The target is ribosomal RNA-processing protein 40 from leotiomyceta.

Target sequence: MAAVGPFVLPGDDIDPSLIPSHPKLPLRLGPGLRHVPPRDIKPTIAGNLAIDAKKNSIWVDQSRGRYVPSVGDLVIGTVQRSAQEAFLVHLADYSAAVLLPQFSFELASKKNRPQLPSGALVYARVASAEKHMDAELECVNPSTGKADGLGPLTGGMLFTISLGMARRLLMPRSAEEGKVVVLDELGSLGAAFETAVGRNGRLWVNSESVKTIIAVGRAVQQTDEGSLTVDEQQKLVRKLIKDLS

Starting nanobody, numbered sequentially along the chain: QVQLQESGGGTVQPGGSLKLSCSAAPESDFSRYDMGWFRQAPGQEREFVAGIRPGSGATYYADSVKGRFTISRDNAMNAVYLQMNSVKAEDTAVYYCAAASAGMRASLIGSYHYWGQGTQVTVSS

Backbone model:
Amino acid sequence: MAAVGPFVLPGDDIDPSLIPSHPKLPLRLGPGLRHVPPRDIKPTIAGNLAIDAKKNSIWVDQSRGRYVPSVGDLVIGTVQRSAQEAFLVHLADYSAAVLLPQFSFELASKKNRPQLPSGALVYARVASAEKHMDAELECVNPSTGKADGLGPLTGGMLFTISLGMARRLLMPRSAEEGKVVVLDELGSLGAAFETAVGRNGRLWVNSESVKTIIAVGRAVQQTDEGSLTVDEQQKLVRKLIKDLS
Amino acid sequence: QVQLQESGGGTVQPGGSLKLSCSAAPESDFSRYDMGWFRQAPGQEREFVAGIRPGSGATYYADSVKGRFTISRDNAMNAVYLQMNSVKAEDTAVYYCAAASAGMRASLIGSYHYWGQGTQVTVSS
């Protein structure tokens, strides 16, 4: 059972009083922390410190943290409202809006303005995230002028997942990290669906079948919430495919 | 670990046809992945050409090639193909085969984790 510590960013100083000690067990640094000789410990990722004094362990837990935009991140935003030259978009419930310029879409022009009503979902990349400035998004590859899969997400449903699961779905980890096979298994067994994953902990699922949308979205959430092994994911998928057919 | 190898590139006249092939090493389970073709013209970034889902076999095309190119797959042969018809000068590029986790948007280049070496297609009169 781990105590929850403060939120940290890469390079932050960690209050020495938070570092656990144990009469017999050596200190174990888990994911997201590195030792900086002679005695410093520094975060390498953003998240809340997690402390397990019984095991004399400390790590960074990304699953609870507030999403902090980083340039290049893929995110799913919700349009709050349209302004003259940009949409105001929020990346989390009750968060301050970020900017999505109206000309950051494929083929956008004065004569061809994107139309995104309040509540619309948009798949976007973080274009800028300056420390003291509002983040800006884009729905176009500026080098090619193509959307490359970015832009409005129509239909489907939005599901919340942890920041860690979002990262795993977007950038598969090494074999030493738990594999996330649930989407691959569903697709290979014939489920017809599409997803978009945002680093902001959002999963969009679309299918012509609402039953399939819910099954896929819940399968990812169950895998995340239960930290399911590959075998458990495969068993879950086989059950779901039976129910969908 | 999917290792992909393209073949079938070459020179073709405008209006002609060419078929590209992509195969995976025998130990790969090719049937579990979305497969895609991307291309890169000189001085340009890679762009999506076509994609095909596992299982369902649904196909997706960039607007610039829709109606002219056809993607297909043969899971028994561990292969994916791109039939290029009515080729244009604009189709000149290095063509790459790629594999991604199933279910991601087909045109999203960042979802493709495995890439081949590429095969050159040159359309010249």

Every structure and effect on binding described here is a computed estimate, and none has been measured.

## Step 1: R53A+G55E

In the binder's CDR2, Arg53 grazes the target's Phe193 and Glu194, while Gly55 lies lightly against its Gly187, Ser188 and Gly190. Our calculations indicate that R53A+G55E disfavors complex formation, so the starting design remains the parent sequence. No reliable pose emerges. Removing a positive charge near Glu194 and crowding the space at position 55 are both plausible causes.

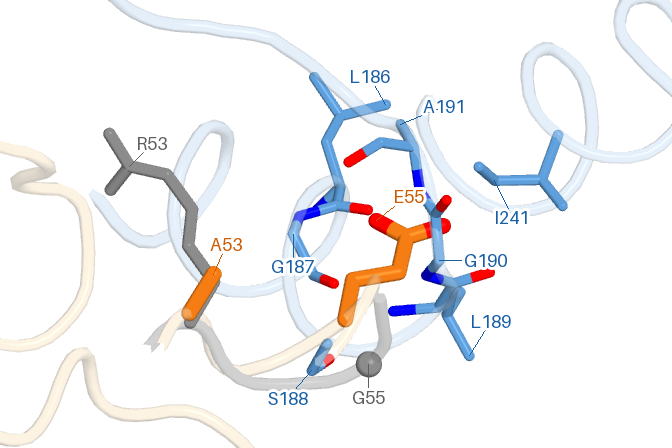
R53A+G55E laid onto the parent's pose near target Gly187, Ser188 and Gly190, with old side chains in gray, new ones in orange and target residues in blue. In every panel, a dashed line is a polar contact in that particular model; the text counts only contacts that most of the models share.

## Step 2: A102L

Ala102 in CDR3 hydrogen-bonds through its backbone to the target's Asp184. The A102L variant is predicted to be a worse binder and is dropped. Its placement is uncertain, but leucine may be too bulky to let the backbone approach the helix carrying Asp184.

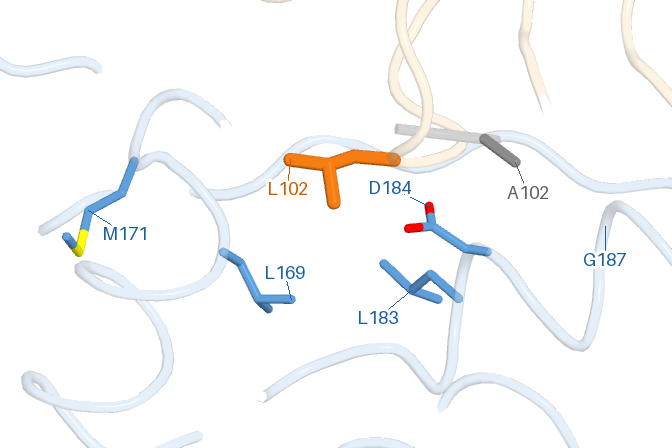
A102L beside target Leu169, Leu183 and Asp184.

## Step 3: G55D

This mutation changes only Gly55, which skims the target's Gly187, Ser188 and Gly190. For G55D, predicted binding is far lower, and the parent sequence stands. The model finds no dependable pose. Aspartate may force a charge against the end of the target's helix, where glycine needs almost no room.

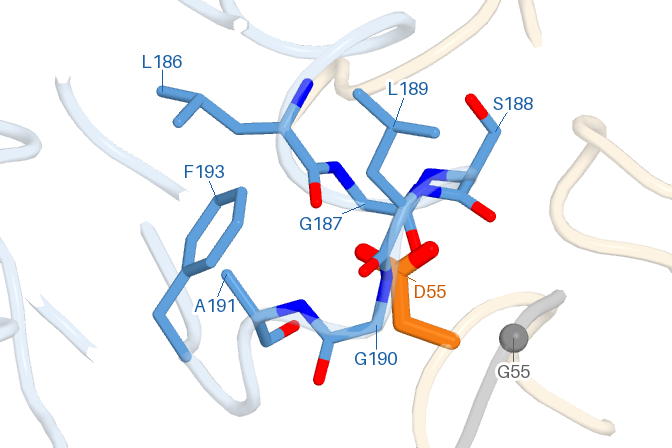
G55D laid onto the parent's pose near target Gly187, Ser188 and Gly190.

## Step 4: G55F

The same glycine, close to the target's Ser188, becomes an aromatic residue. With G55F the modelled complex weakens, again without a settled pose, and the mutation is discarded. Since an uncharged side chain also fares poorly, limited space or a need for glycine's backbone flexibility is a likelier explanation than charge alone.

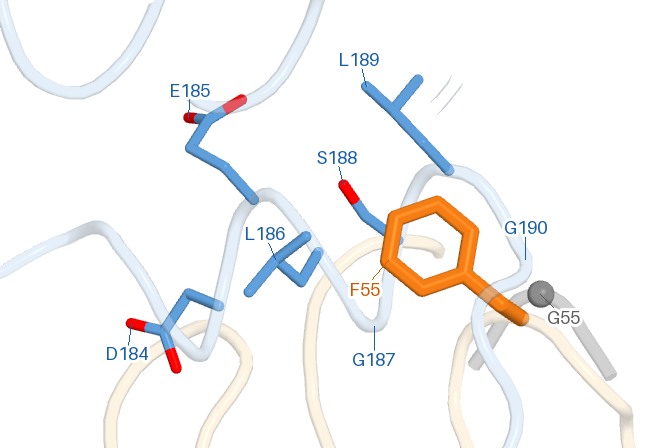
G55F laid onto the parent's pose beside target residues Asp184 to Gly190.

## Step 5: A102W

Tryptophan replaces Ala102, whose backbone bonds to the target's Asp184. Calculations indicate that A102W strongly disfavors complex formation, so alanine stays. There is no trustworthy pose to inspect, but tryptophan costs more than leucine, as would be expected of a tight site.

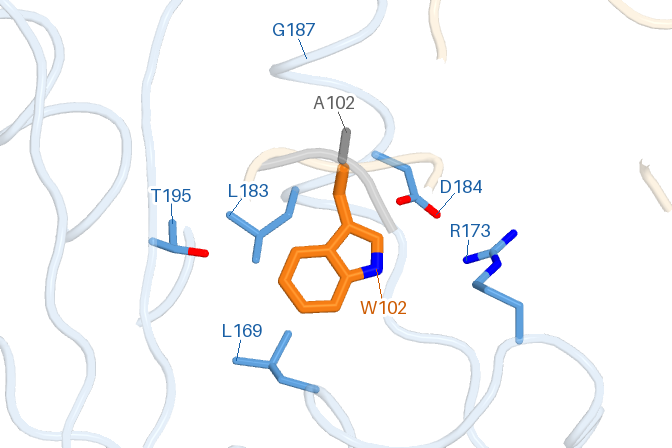
A102W among target Leu169, Arg173, Asp184 and Thr195.

## Step 6: S31F+R32N

In CDR1, Ser31 brushes the target's Ser188 and Arg32 forms a salt bridge with its Glu185. The prediction marks S31F+R32N as a worse binder, and it is set aside. The variant cannot be placed with confidence. Asparagine cannot form the salt bridge, though the bulk of Phe31 could also be responsible.

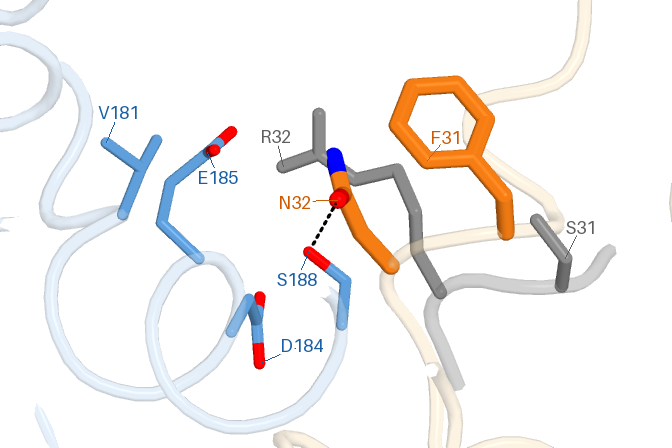
S31F+R32N near target Asp184, Glu185 and Ser188.

## Step 7: R32K+S107N

Arg32 pairs with the target's Glu185, and Ser107 in CDR3 only grazes its Asp148 and Gly149. For R32K+S107N, predicted binding is higher, and this becomes the parent sequence.

Lys32 keeps the salt bridge and packs against the target's Asp184, Glu185 and Ser188, while Asn107 hydrogen-bonds to the backbone of target Gly149. Framework Glu45 trades packing on the target's Thr144 for hydrogen bonds to Asn141 and Ser143, and binder Arg105 loses contact with target Leu153. This step alone cannot apportion the gain.

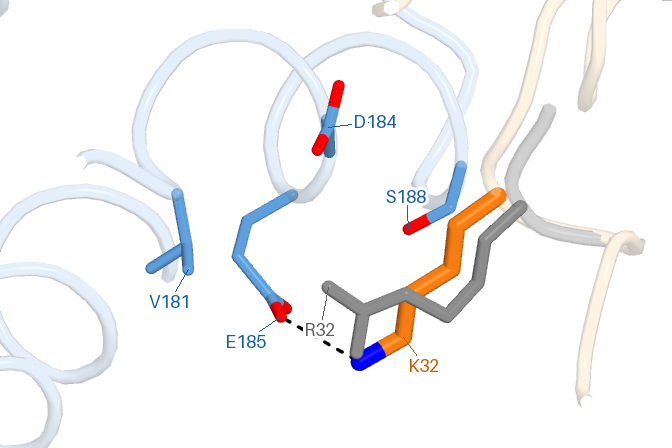
R32K beside target Val181, Asp184, Glu185 and Ser188.

## Step 8: K32R

Lys32, which rests on the target's helix and pairs with Glu185, reverts to arginine. With K32R the modelled complex stays about as strong as before, and the parent sequence keeps lysine. Arginine retains the salt bridge without the extra packing. Either positive residue seems to serve, which points to S107N as the main source of the previous gain.

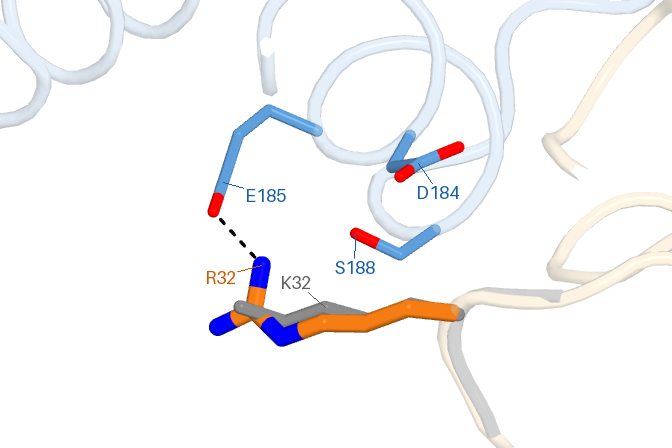
K32R beside target Asp184, Glu185 and Ser188.

## Step 9: M104S+N107L

In CDR3, Met104 rests on the target's Val197 and Asn107 bonds to the backbone of its Gly149. Our calculations indicate that M104S+N107L disfavors complex formation, and neither mutation is kept. Ser104 makes only slight contact with target Thr195, and Leu107 lies against target Asp148. A hydrophobic contact and a hydrogen bond disappear together, so either loss could matter.

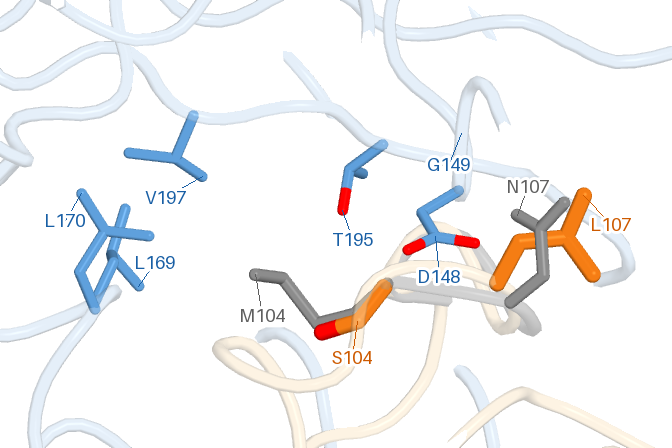
M104S+N107L with target Asp148, Gly149, Thr195 and Val197.

## Step 10: K32N+R53I

Lys32 forms the salt bridge to the target's Glu185, and Arg53 sits at the edge of its Phe193 and Glu194. K32N+R53I is expected to be a far worse binder and goes no further. No reliable pose is found. Removing two positive charges that face target glutamates may explain this, although their separate effects are unknown.

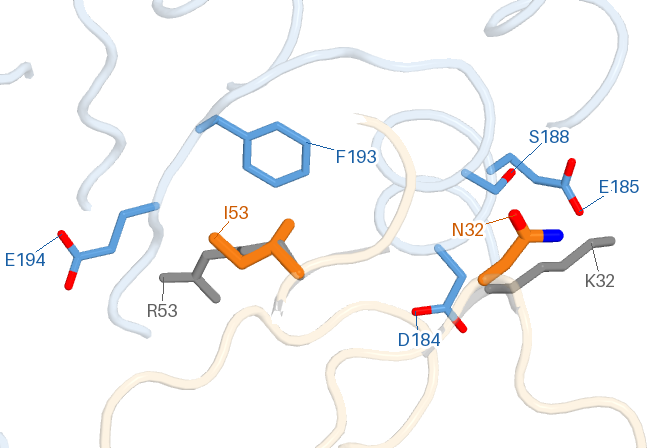
K32N+R53I laid onto the parent's pose near target Glu185, Phe193 and Glu194.

## Step 11: N107R+G110A

Asn107 bonds to the backbone of the target's Gly149, while Gly110, also in CDR3, has no consistent target contact. For N107R+G110A, computed binding is higher, and both mutations enter the parent sequence.

Arg107 gives up the hydrogen bond and packs against target Asp148, and Ala110 lightly touches target Leu74 and Leu170. These modest contacts do not clearly explain the gain. Arginine may suit the nearby negative charge, though no salt bridge appears, or alanine may stiffen the loop.

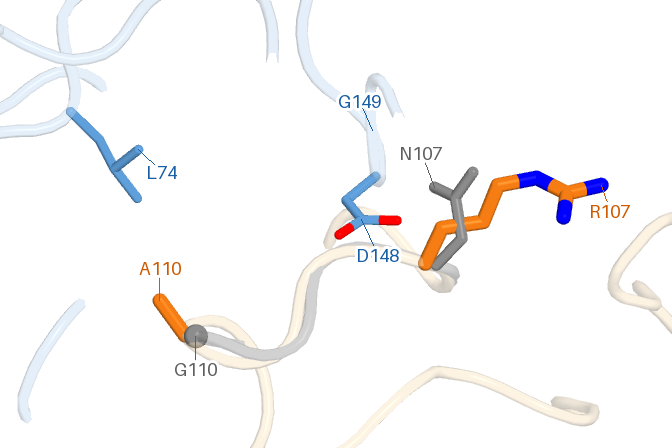
N107R+G110A near target Leu74, Asp148 and Gly149.

## Step 12: S101R

Ser101 in CDR3 hydrogen-bonds to the target's Asp184. Owing to S101R, the predicted complex strengthens greatly, and the variant becomes the parent sequence.

Arg101 hydrogen-bonds to the backbone of the target's Arg168, Leu169, Met171 and Val180, packs against Leu169 and Arg173, and forms salt bridges with Glu176 and Asp184. Its long side chain probably reaches a pocket of carbonyl oxygens and acidic groups that serine cannot. Elsewhere, binder Arg105 gains packing on target Gly149 and Leu153, and binder Tyr114 bonds to target Ser174, while binder His113 loses packing on target Leu170.

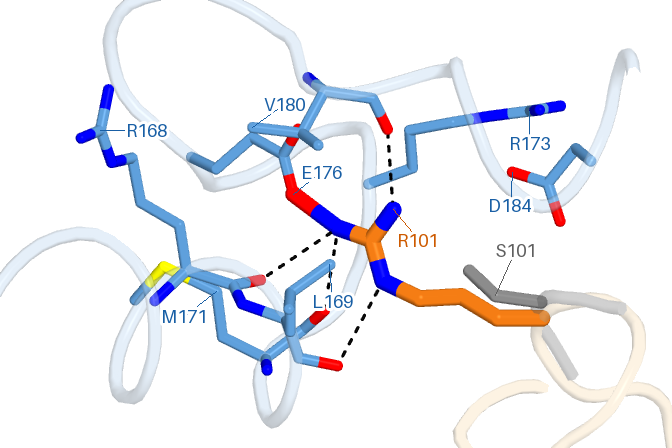
S101R among target Arg168, Leu169, Met171, Glu176, Val180 and Asp184.

## Step 13: G103M

Gly103 in CDR3 hydrogen-bonds through its backbone to the target's strand at Thr195. Calculations indicate that G103M favors complex formation, and it joins the parent sequence.

Met103 preserves those bonds and packs against target Gly187 and Phe193, probably filling space between helix and strand that glycine leaves empty. Binder Arg101 loses its contacts with target Leu169 and Glu176, but it and Tyr114 now pack against target Pro172. Binder Lys32 also reaches target Arg173.

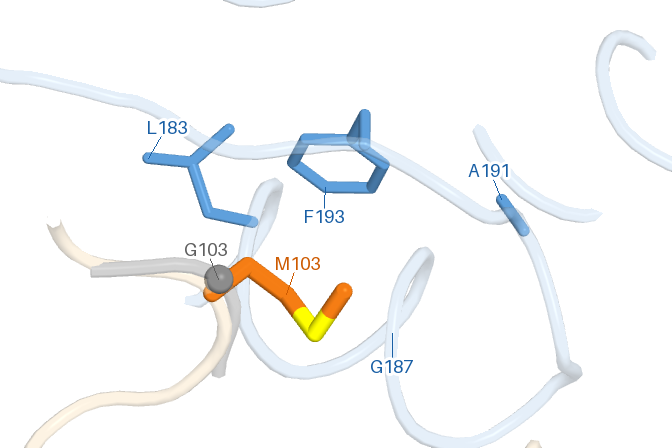
G103M beside target Leu183, Gly187, Ala191 and Phe193.

## Step 14: G55E+R101L

Gly55 skims the target around Ser188. Arg101 bonds to the backbone of the target's Arg168, Met171 and Val180 and pairs with its Asp184. G55E+R101L is predicted to be a far worse binder, and the parent sequence is unchanged. The pose is unresolved. Leucine cannot supply arginine's polar contacts, and other replacements of Gly55 fare poorly alone, so both mutations may contribute.

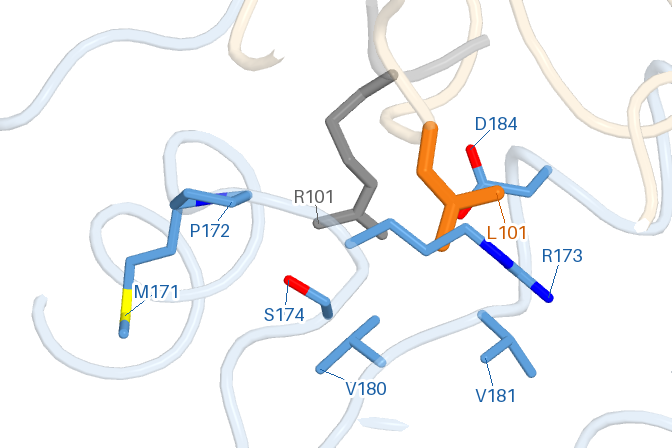
R101L laid onto the parent's pose near target Met171, Arg173, Val180 and Asp184.

## Step 15: L108P+A110V

In CDR3, Leu108 packs against the target's Leu74 and Tyr123, and Ala110 just reaches that same Leu74. For L108P+A110V, predicted binding is far lower, and the pair is rejected. The nanobody adopts a different pose, with Pro108 making no lasting contact and Val110 lying against target Asp184. Proline may distort the loop and give up its hydrophobic contact, or valine may crowd the original site.

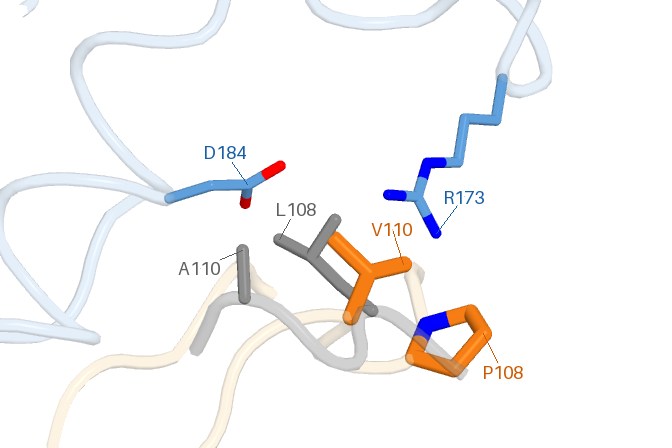
L108P+A110V near target Arg173 and Asp184, with the old binder laid onto the new pose.

## Step 16: S31P+L108Y

Ser31 brushes the target's Ser188, and Leu108 sits on its Leu74 and Tyr123. With S31P+L108Y the modelled complex weakens sharply, so the parent sequence is retained.

Pro31 makes no consistent contact, and Tyr108 lies against target Asp148 and Gly149, away from the hydrophobic patch. Binder Lys32 loses packing on target Arg173 and Glu185, as does binder Pro54 on target Ser188. Tyrosine may not fit leucine's place, but proline could also be disturbing CDR1.

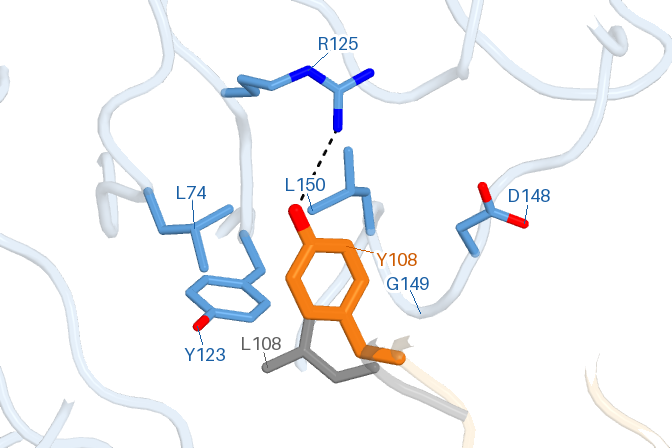
L108Y near target Leu74, Tyr123, Asp148 and Gly149.

## What this target wants from a binder

The best design comes from step 13 and carries R32K+S101R+G103M+S107R+G110A. It is predicted to bind far better than the start, with a confidently modelled interface.

Final sequence: QVQLQESGGGTVQPGGSLKLSCSAAPESDFSKYDMGWFRQAPGQEREFVAGIRPGSGATYYADSVKGRFTISRDNAMNAVYLQMNSVKAEDTAVYYCAAARAMMRARLIASYHYWGQGTQVTVSS

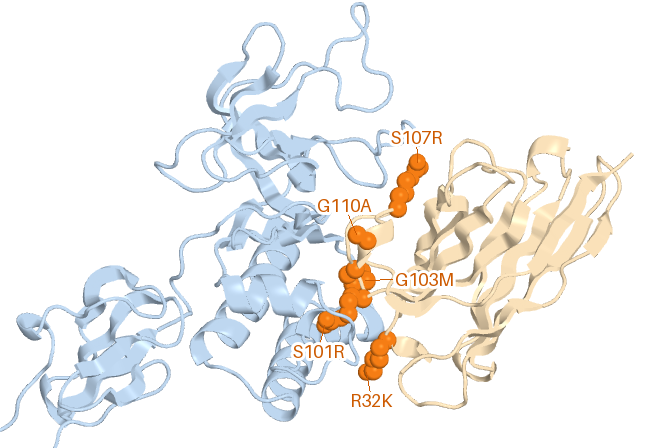
The final complex, with the target in pale blue, the binder in pale orange and side chains that differ from the start as orange spheres.

The predictions favor an interface carried mainly by CDR3. The clearest preference is for arginine at 101, reaching the target's Asp184 and the backbone around Met171. Position 102 favors a small residue such as alanine, whereas 103 benefits from methionine against target Phe193. The backbones of binder residues 103 and 105 bond to target Thr195. Arg105, never varied, also pairs with target Glu194 and packs against Tyr123.

Hydrophobic Met104 on target Val197 and Leu108 on target Leu74 and Tyr123 look worth keeping, although both were changed only alongside other mutations. Arg107 and Ala110 are favored as a pair. Outside CDR3, the models support lysine or arginine at 32 facing target Glu185, and glycine at 55. They also place Arg53 in a salt bridge with target Glu194 in the final complex.

The predictions argue against bulk at 102 and against acidic or aromatic side chains at 55. On the less certain evidence of paired mutations, they also disfavor removing the positive charges at 32 and 53, or placing proline at 31 or 108.